The target was a nucleotidyltransferase domain-containing protein from Phaeodactylibacter sp.

Target sequence: MVTQQTAIKTAKEFVTAIRAKGFNLNKAIVFGSFVRDEQRQWSDIDLALVADEFIGVGYFDSRFFIDIKISDKKYTPIETHTFPTEYFETGDPFIEEIKKTGIEL

Starting minibinder sequence: DEEIRKKGLKEILNILKKKLKKLSSSETAEKLEKIIDSFIELIDSDDEDDEEFEKLLEELEEIEEKSDDEKVEAIIDALIELIREFMRR

The predicted pose of the binder on its target:
């Protein structure tokens, strides 16, 4: 079972591991059903990751953290959403929702 | 850009292969490496036949069902997601 408290803890551990490798995440934000307390038993953990090195192409951006994501099965429910820092500062409605409803880690 | 997208996917797949080699030299690891190689070849194919991708997914699901190694299962889960995401393009 994945609860909101467990989801946030797991996401924090994941982000901490990314930063421990020396990768500069400007922001990491948990959002979606877990934040709104709408979670189901096997809901994904939606995690926005913001960095200067990201180009906004998921396959490309994932190469910076996929080794960590596969290092432990507890990270399997994490669904990553990557944003270049500059793009994250735009008025895109999806980004606005993340900023409005998310929990920054 | 589709070229950047394919390049990124191949880089991810090579990272998974490297991790598999560190975890195990077992028959399971060899099967998973062959599946990764097949997926890489399909990425470059002009033939967008979903049947070949679904065959890879079936093999992955069978291996995961029989697996008792959580690290191997995490790699299988990542592969399944990558294949399904690529099929939706």

All structures and binding outcomes described here were predicted by computation rather than measured.

## Glu85 to Tyr and Phe86 to Leu

With Glu85 to Tyr and Phe86 to Leu, the predicted interaction lost much of its strength against the reference, the best design so far and at this point the starting binder. Both positions lay in the binder's fourth helix, where Glu85 had rested against target Tyr59 and the backbone of Phe86 had hydrogen-bonded to it. The variant could not be placed reliably on the target, so neither edit could be singled out.

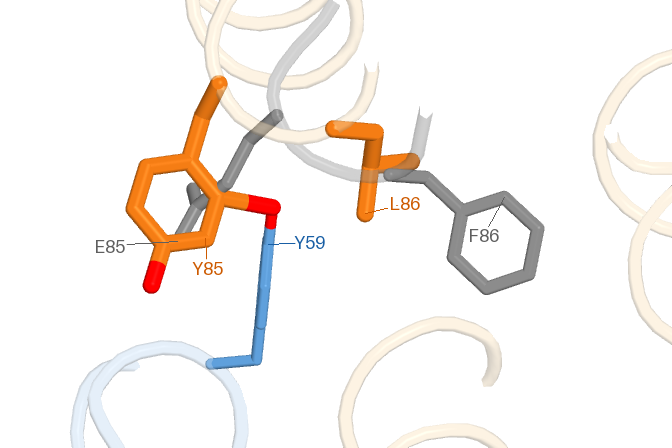
Glu85 to Tyr and Phe86 to Leu beside target Tyr59, with old side chains gray, new ones orange and target residues blue. Dashes in these pictures mark polar contacts in a single prediction; some don't hold up in repeat predictions, and the text doesn't count them.

## Leu82 to Met

With Leu82 to Met, the binder was predicted to hold the target far less firmly. Leu82, in helix 4, had met target Tyr59 through both packing and a backbone hydrogen bond. The variant had no dependable bound arrangement, which suggested that flexible methionine could not replace the branched shape of leucine.

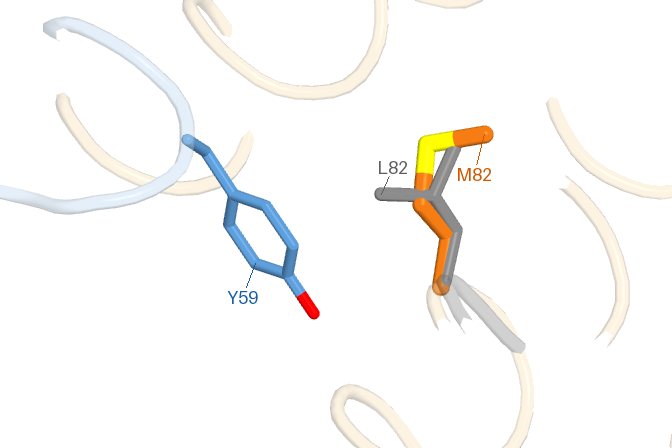
Leu82 to Met near target Tyr59, with the variant overlaid on the reference pose.

## Ile12 to Thr

In terms of predicted binding, Ile12 to Thr made the binder superior, and the variant became the reference. Threonine preserved this helix 1 position's packing against target Ser62, Arg63 and Ile66, and added hydrogen bonds to the backbone of target Tyr59 and Arg63. Its hydroxyl probably satisfied polar groups that isoleucine could only cover. Elsewhere, binder Arg5, Ile15 and Glu85 gained packing, while Phe86 lost its hydrogen bond.

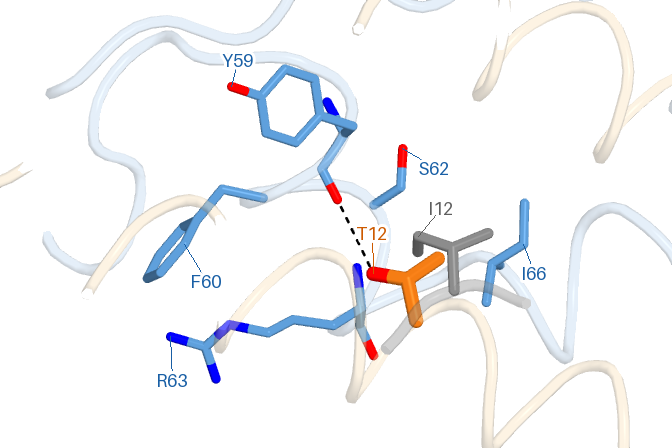
Ile12 to Thr among target Tyr59, Phe60, Ser62, Arg63 and Ile66.

## Gly8 to Leu, Ile75 to Trp and Asp77 to Leu

The variant combining Gly8 to Leu, Ile75 to Trp and Asp77 to Leu was expected to bind far less avidly than the reference. Gly8 had grazed target Tyr59, Phe60 and Arg63, while Ile75 and Asp77 had lain against target Ile70 and Thr76, respectively. No credible complex emerged. Added bulk may have crowded the interface, though the responsible position remained unknown.

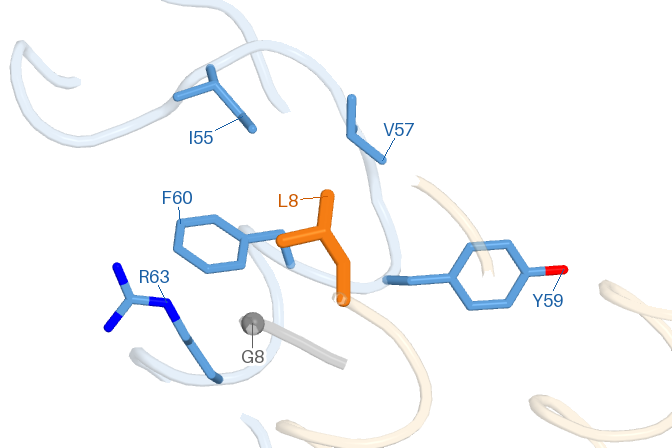
Gly8 to Leu with target Ile55, Val57, Tyr59, Phe60 and Arg63.

## Glu70 to Ile and Glu85 to Phe

Glu70 to Ile and Glu85 to Phe together left the computed affinity much lower. Binder Glu70 had leaned on target Lys73, and Glu85 had packed against target Gly58 and Tyr59 and hydrogen-bonded to their backbone. Neither new side chain could make polar contacts, but the modelled complex was too uncertain to show whether that mattered.

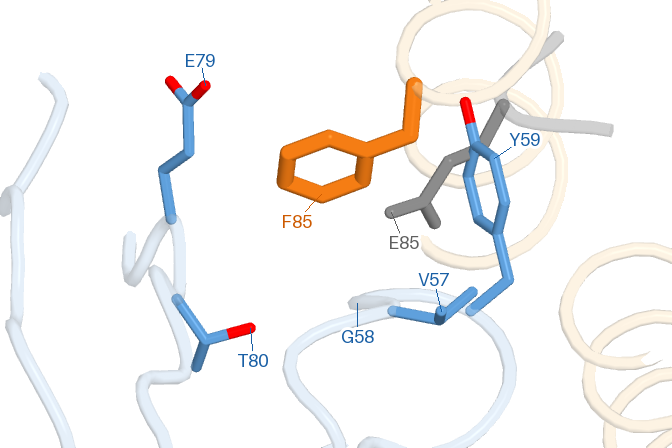
Glu85 to Phe with target Val57, Gly58, Tyr59, Glu79 and Thr80.

## Glu70 to Asp

Checked in silico, Glu70 to Asp looked like an upgrade, and it entered the reference. Aspartate stayed against target Lys73 and added a salt bridge to it, although binder Ile75 lost contact with target Ile70. The shorter side chain presumably held its negative charge in a better place for the lysine.

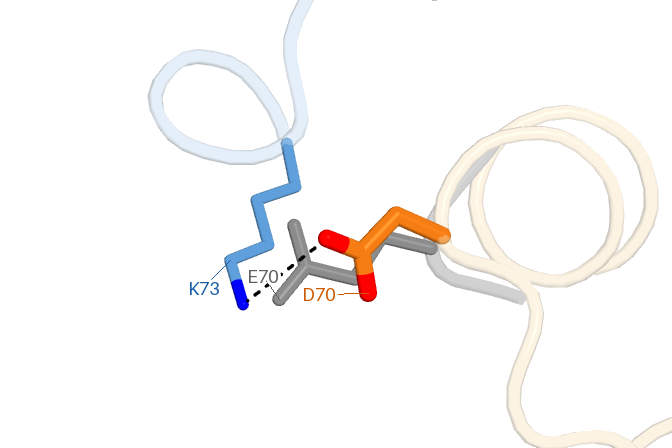
Glu70 to Asp beside target Lys73.

## Ile15 to Tyr and Asp77 to Ser

The modelled interaction gained strength with Ile15 to Tyr and Asp77 to Ser, and both were carried forward. Tyr15 kept isoleucine's contacts with target Ile66 and Asp67 but not Arg63, and Ser77 remained against target Thr76. Binder Arg5 reached target Ile55, and Ile75 regained target Ile70. This packing may have outweighed the loss of binder Glu11's contact and salt bridge with target Arg63, and of Thr12's hydrogen bond to target Tyr59. Neither edit was tested alone.

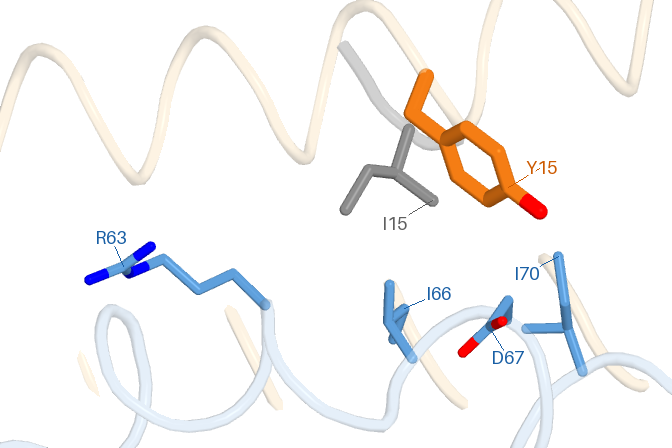
Ile15 to Tyr with target Arg63, Ile66, Asp67 and Ile70.

## Gly8 to Asp

With Gly8 to Asp, the modelled binder held the target less firmly. Glycine had only brushed target Phe60, whereas aspartate packed against it and formed a salt bridge with target Arg63. Binder Ile4, however, lost its own contact with that ring. As the earlier leucine variant had hinted, there may have been little room for a side chain here.

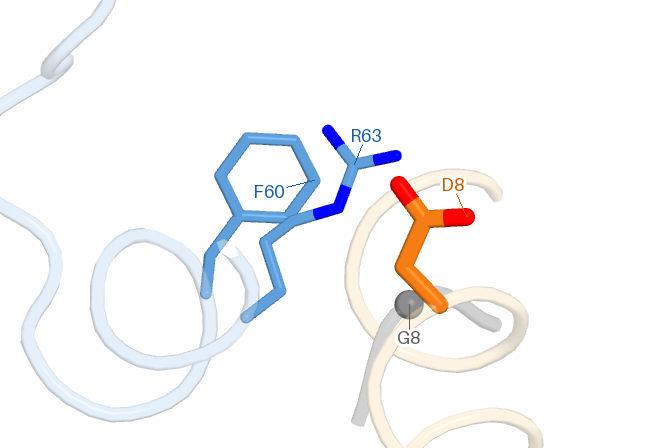
Gly8 to Asp with target Phe60 and Arg63.

## Glu81 to Asp and Phe86 to Leu

For predicted binding, Glu81 to Asp with Phe86 to Leu made the binder far inferior to the reference. Asp81 retained a salt bridge to target Lys69 but lost glutamate's hydrogen bond to the backbone of target Thr80. Leu86 still met target Tyr59, while binder Ile75 came away from target Ile70. Shorter reach at 81 or the missing ring at 86 could have been responsible; Leu86 had also featured in the first variant's large loss.

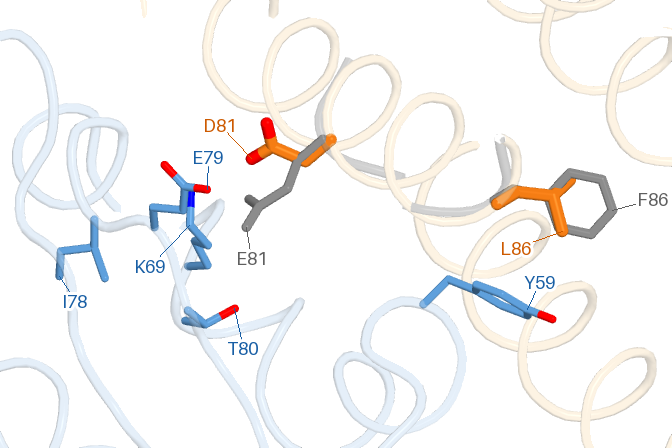
Glu81 to Asp and Phe86 to Leu with target Tyr59, Lys69, Ile78, Glu79 and Thr80.

## Ile4 to Lys

The Ile4 to Lys variant was predicted to bind about as well as the reference, which stayed unchanged. Both side chains lay against target Phe60 from helix 1. The hydrocarbon stretch of lysine apparently served the ring as well as isoleucine had.

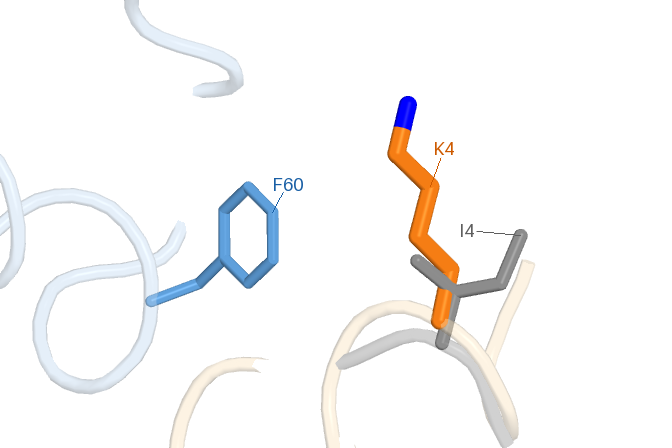
Ile4 to Lys beside target Phe60.

## Ala74 to Glu

Ala74 to Glu left the predicted affinity far lower. The alanine methyl group, on helix 4, had sat against target Ile70, and the variant found no trustworthy placement. A larger, charged side chain was probably hard to accommodate against this nonpolar residue.

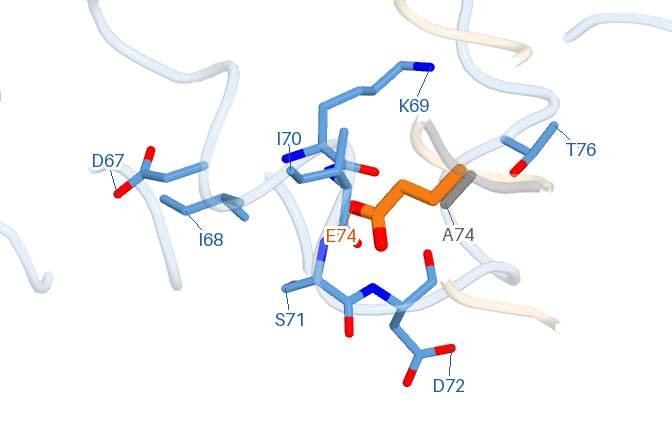
Ala74 to Glu, overlaid on the reference pose, with target Asp67, Ile68, Lys69, Ile70, Ser71, Asp72 and Thr76.

## Arg5 to Val

By computation, Arg5 to Val looked like an even trade, and it was not kept. Arginine had spanned target Ile55, Val57, Tyr59 and Phe60, while the shorter valine reached only the aromatic pair. New packing between binder Arg89 and target Tyr59 may have compensated.

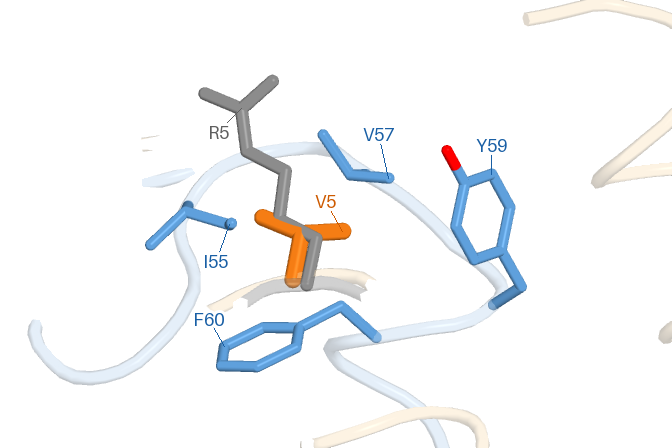
Arg5 to Val with target Ile55, Val57, Tyr59 and Phe60.

## Lys71 to Arg

The interaction made by the Lys71 to Arg variant kept roughly the predicted strength of the reference, and the edit was set aside. Lysine, in helix 4, had made no consistent target contact, and arginine only skimmed target Ser71. Exchanging like charges at the rim seemed to matter little.

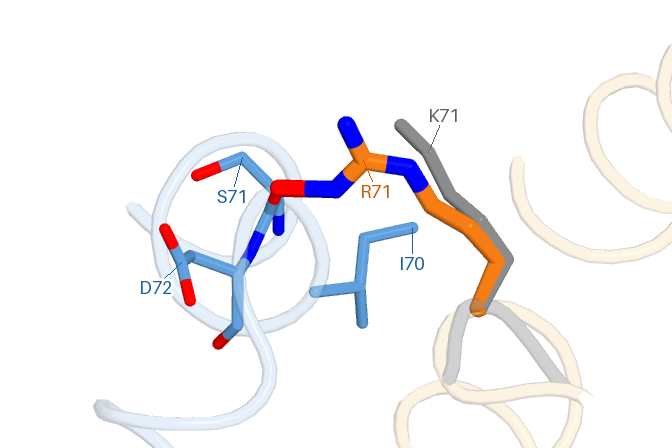
Lys71 to Arg near target Ile70, Ser71 and Asp72.

## Arg89 to Asp

With Arg89 to Asp, the binder was computed to hold the target about as firmly, so the reference stood. This terminal loop residue went from a glancing contact with target Tyr59 to packing and hydrogen bonding with it. The contacts did not explain why no benefit followed.

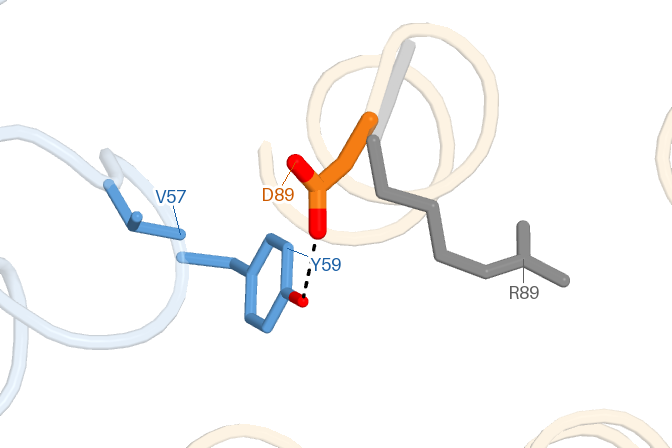
Arg89 to Asp near target Val57 and Tyr59.

## Arg5 to Gln and Glu81 to Gln

In modelled binding, Arg5 to Gln with Glu81 to Gln made the binder superior, giving a new reference. Gln5 kept target Ile55 and Phe60 but released Val57 and Tyr59. Gln81 gave up the salt bridge to target Lys69, kept the hydrogen bond to the backbone of target Thr80 and added one to its side chain. Binder Ser77 also gained a bond to the backbone of target Thr76. Better hydrogen bonding along helix 4 was a plausible cause, although the two edits were not separated.

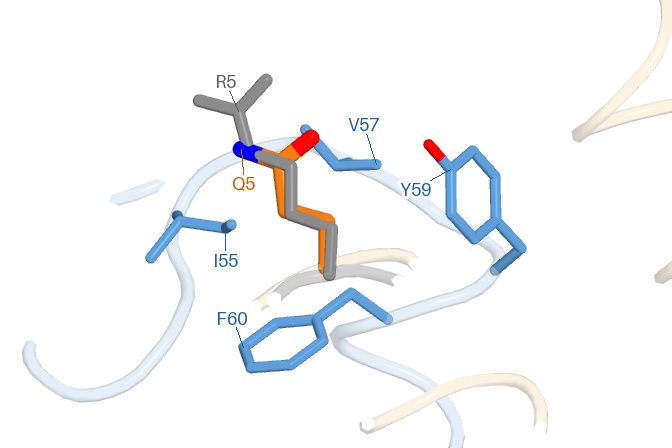
Arg5 to Gln with target Ile55, Val57, Tyr59 and Phe60.

## Glu85 to Arg

Glu85 to Arg left the expected affinity lower. Arginine stayed on target Gly58, formed a salt bridge with target Glu79 and hydrogen-bonded to target Ser62 and Thr80, but abandoned Tyr59. Binder Gln81 shifted from target Thr80 to the backbone of target Ile78, and binder Ser77 lost its hydrogen bond. The new polar contacts apparently failed to repay what was displaced.

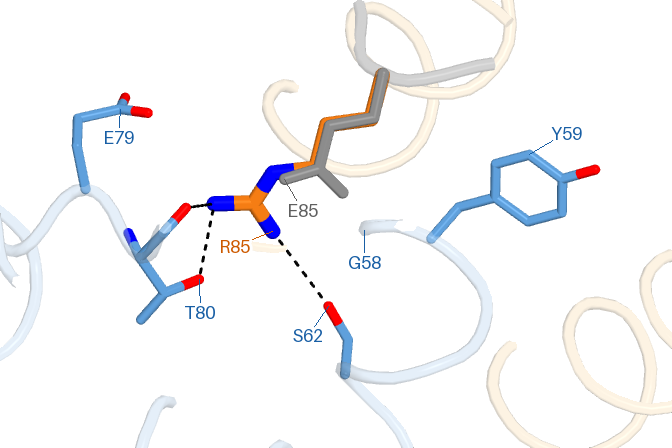
Glu85 to Arg with target Gly58, Tyr59, Ser62, Glu79 and Thr80.

## Lys19 to Glu, Glu73 to Val and Glu85 to Met

Assessed in silico, Lys19 to Glu, Glu73 to Val and Glu85 to Met looked like an upgrade, and all were kept. Binder residue 19 lay against target Ile70 with either charge, and Val73 just grazed target Lys73, as glutamate had, along with Thr76. Met85 lost a hydrogen bond to the target backbone but, unlike arginine, preserved packing on both Gly58 and Tyr59. Binder Leu16 gained target Ile66, and Gln81 again moved from target Thr80 to Ile78. Improved nonpolar packing may have helped, but no single edit could be credited.

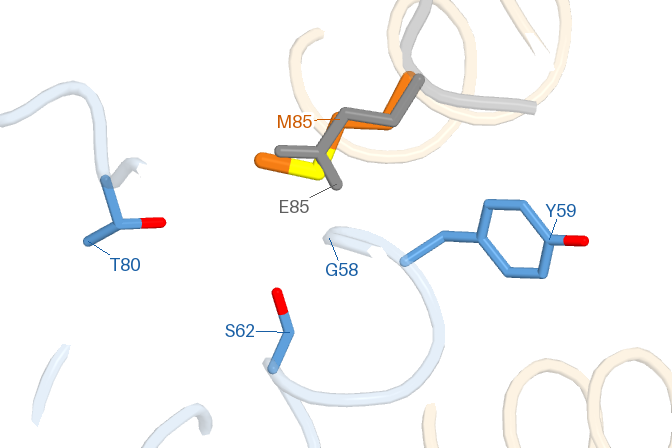
Glu85 to Met with target Gly58, Tyr59, Ser62 and Thr80.

## The final design

This last variant was the best overall, with predicted binding far better than at the start. It carried Arg5 to Gln, Ile12 to Thr, Ile15 to Tyr, Lys19 to Glu, Glu70 to Asp, Glu73 to Val, Asp77 to Ser, Glu81 to Gln and Glu85 to Met.

Final sequence: DEEIQKKGLKETLNYLKKELKKLSSSETAEKLEKIIDSFIELIDSDDEDDEEFEKLLEELEEIEEKSDDDKVVAIISALIQLIRMFMRR

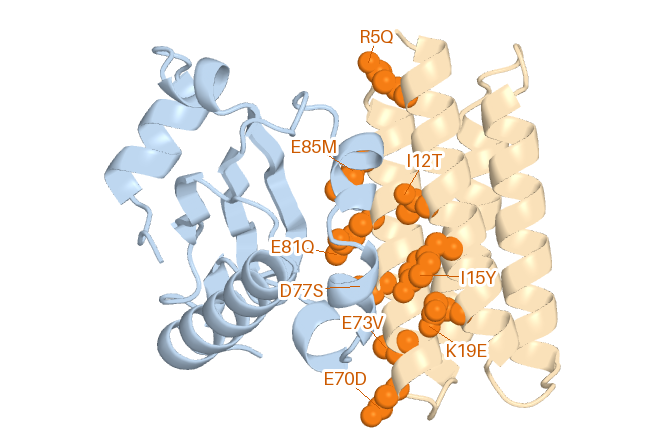
The final complex, with the target pale blue, the binder pale orange and side chains differing from the start as orange spheres.

The predictions favored a binder whose first and fourth helices covered two largely nonpolar patches. Around target Tyr59 and Phe60, these contacts came from binder Ile4, Gln5, Leu9, Leu82, Met85, Phe86 and Arg89. Around target Ile66 and Ile70, they came from binder Thr12, Tyr15, Leu16, Glu19, Ala74 and Ile75. Single edits argued most clearly for a branched leucine at binder position 82, a small nonpolar residue at 74, a short acid at 70 facing target Lys73, and threonine at 12, although its hydrogen bonds were absent from the final model. Combined edits supported, less directly, neutral hydrogen-bonding residues at 77 and 81 along target Thr76 to Thr80, and a flexible nonpolar chain at 85.

The predictions disfavored replacing binder Gly8, or placing glutamate at 74, methionine at 82 or arginine at 85. Aromatic residues at 85 and leucine at 86 appeared only in much weaker variants, though always with other edits. Positions 4, 5, 71 and 89 tolerated the substitutions tried. Overall, the models tended to favor new polar contacts only where the packing on target Tyr59 and Phe60 largely survived.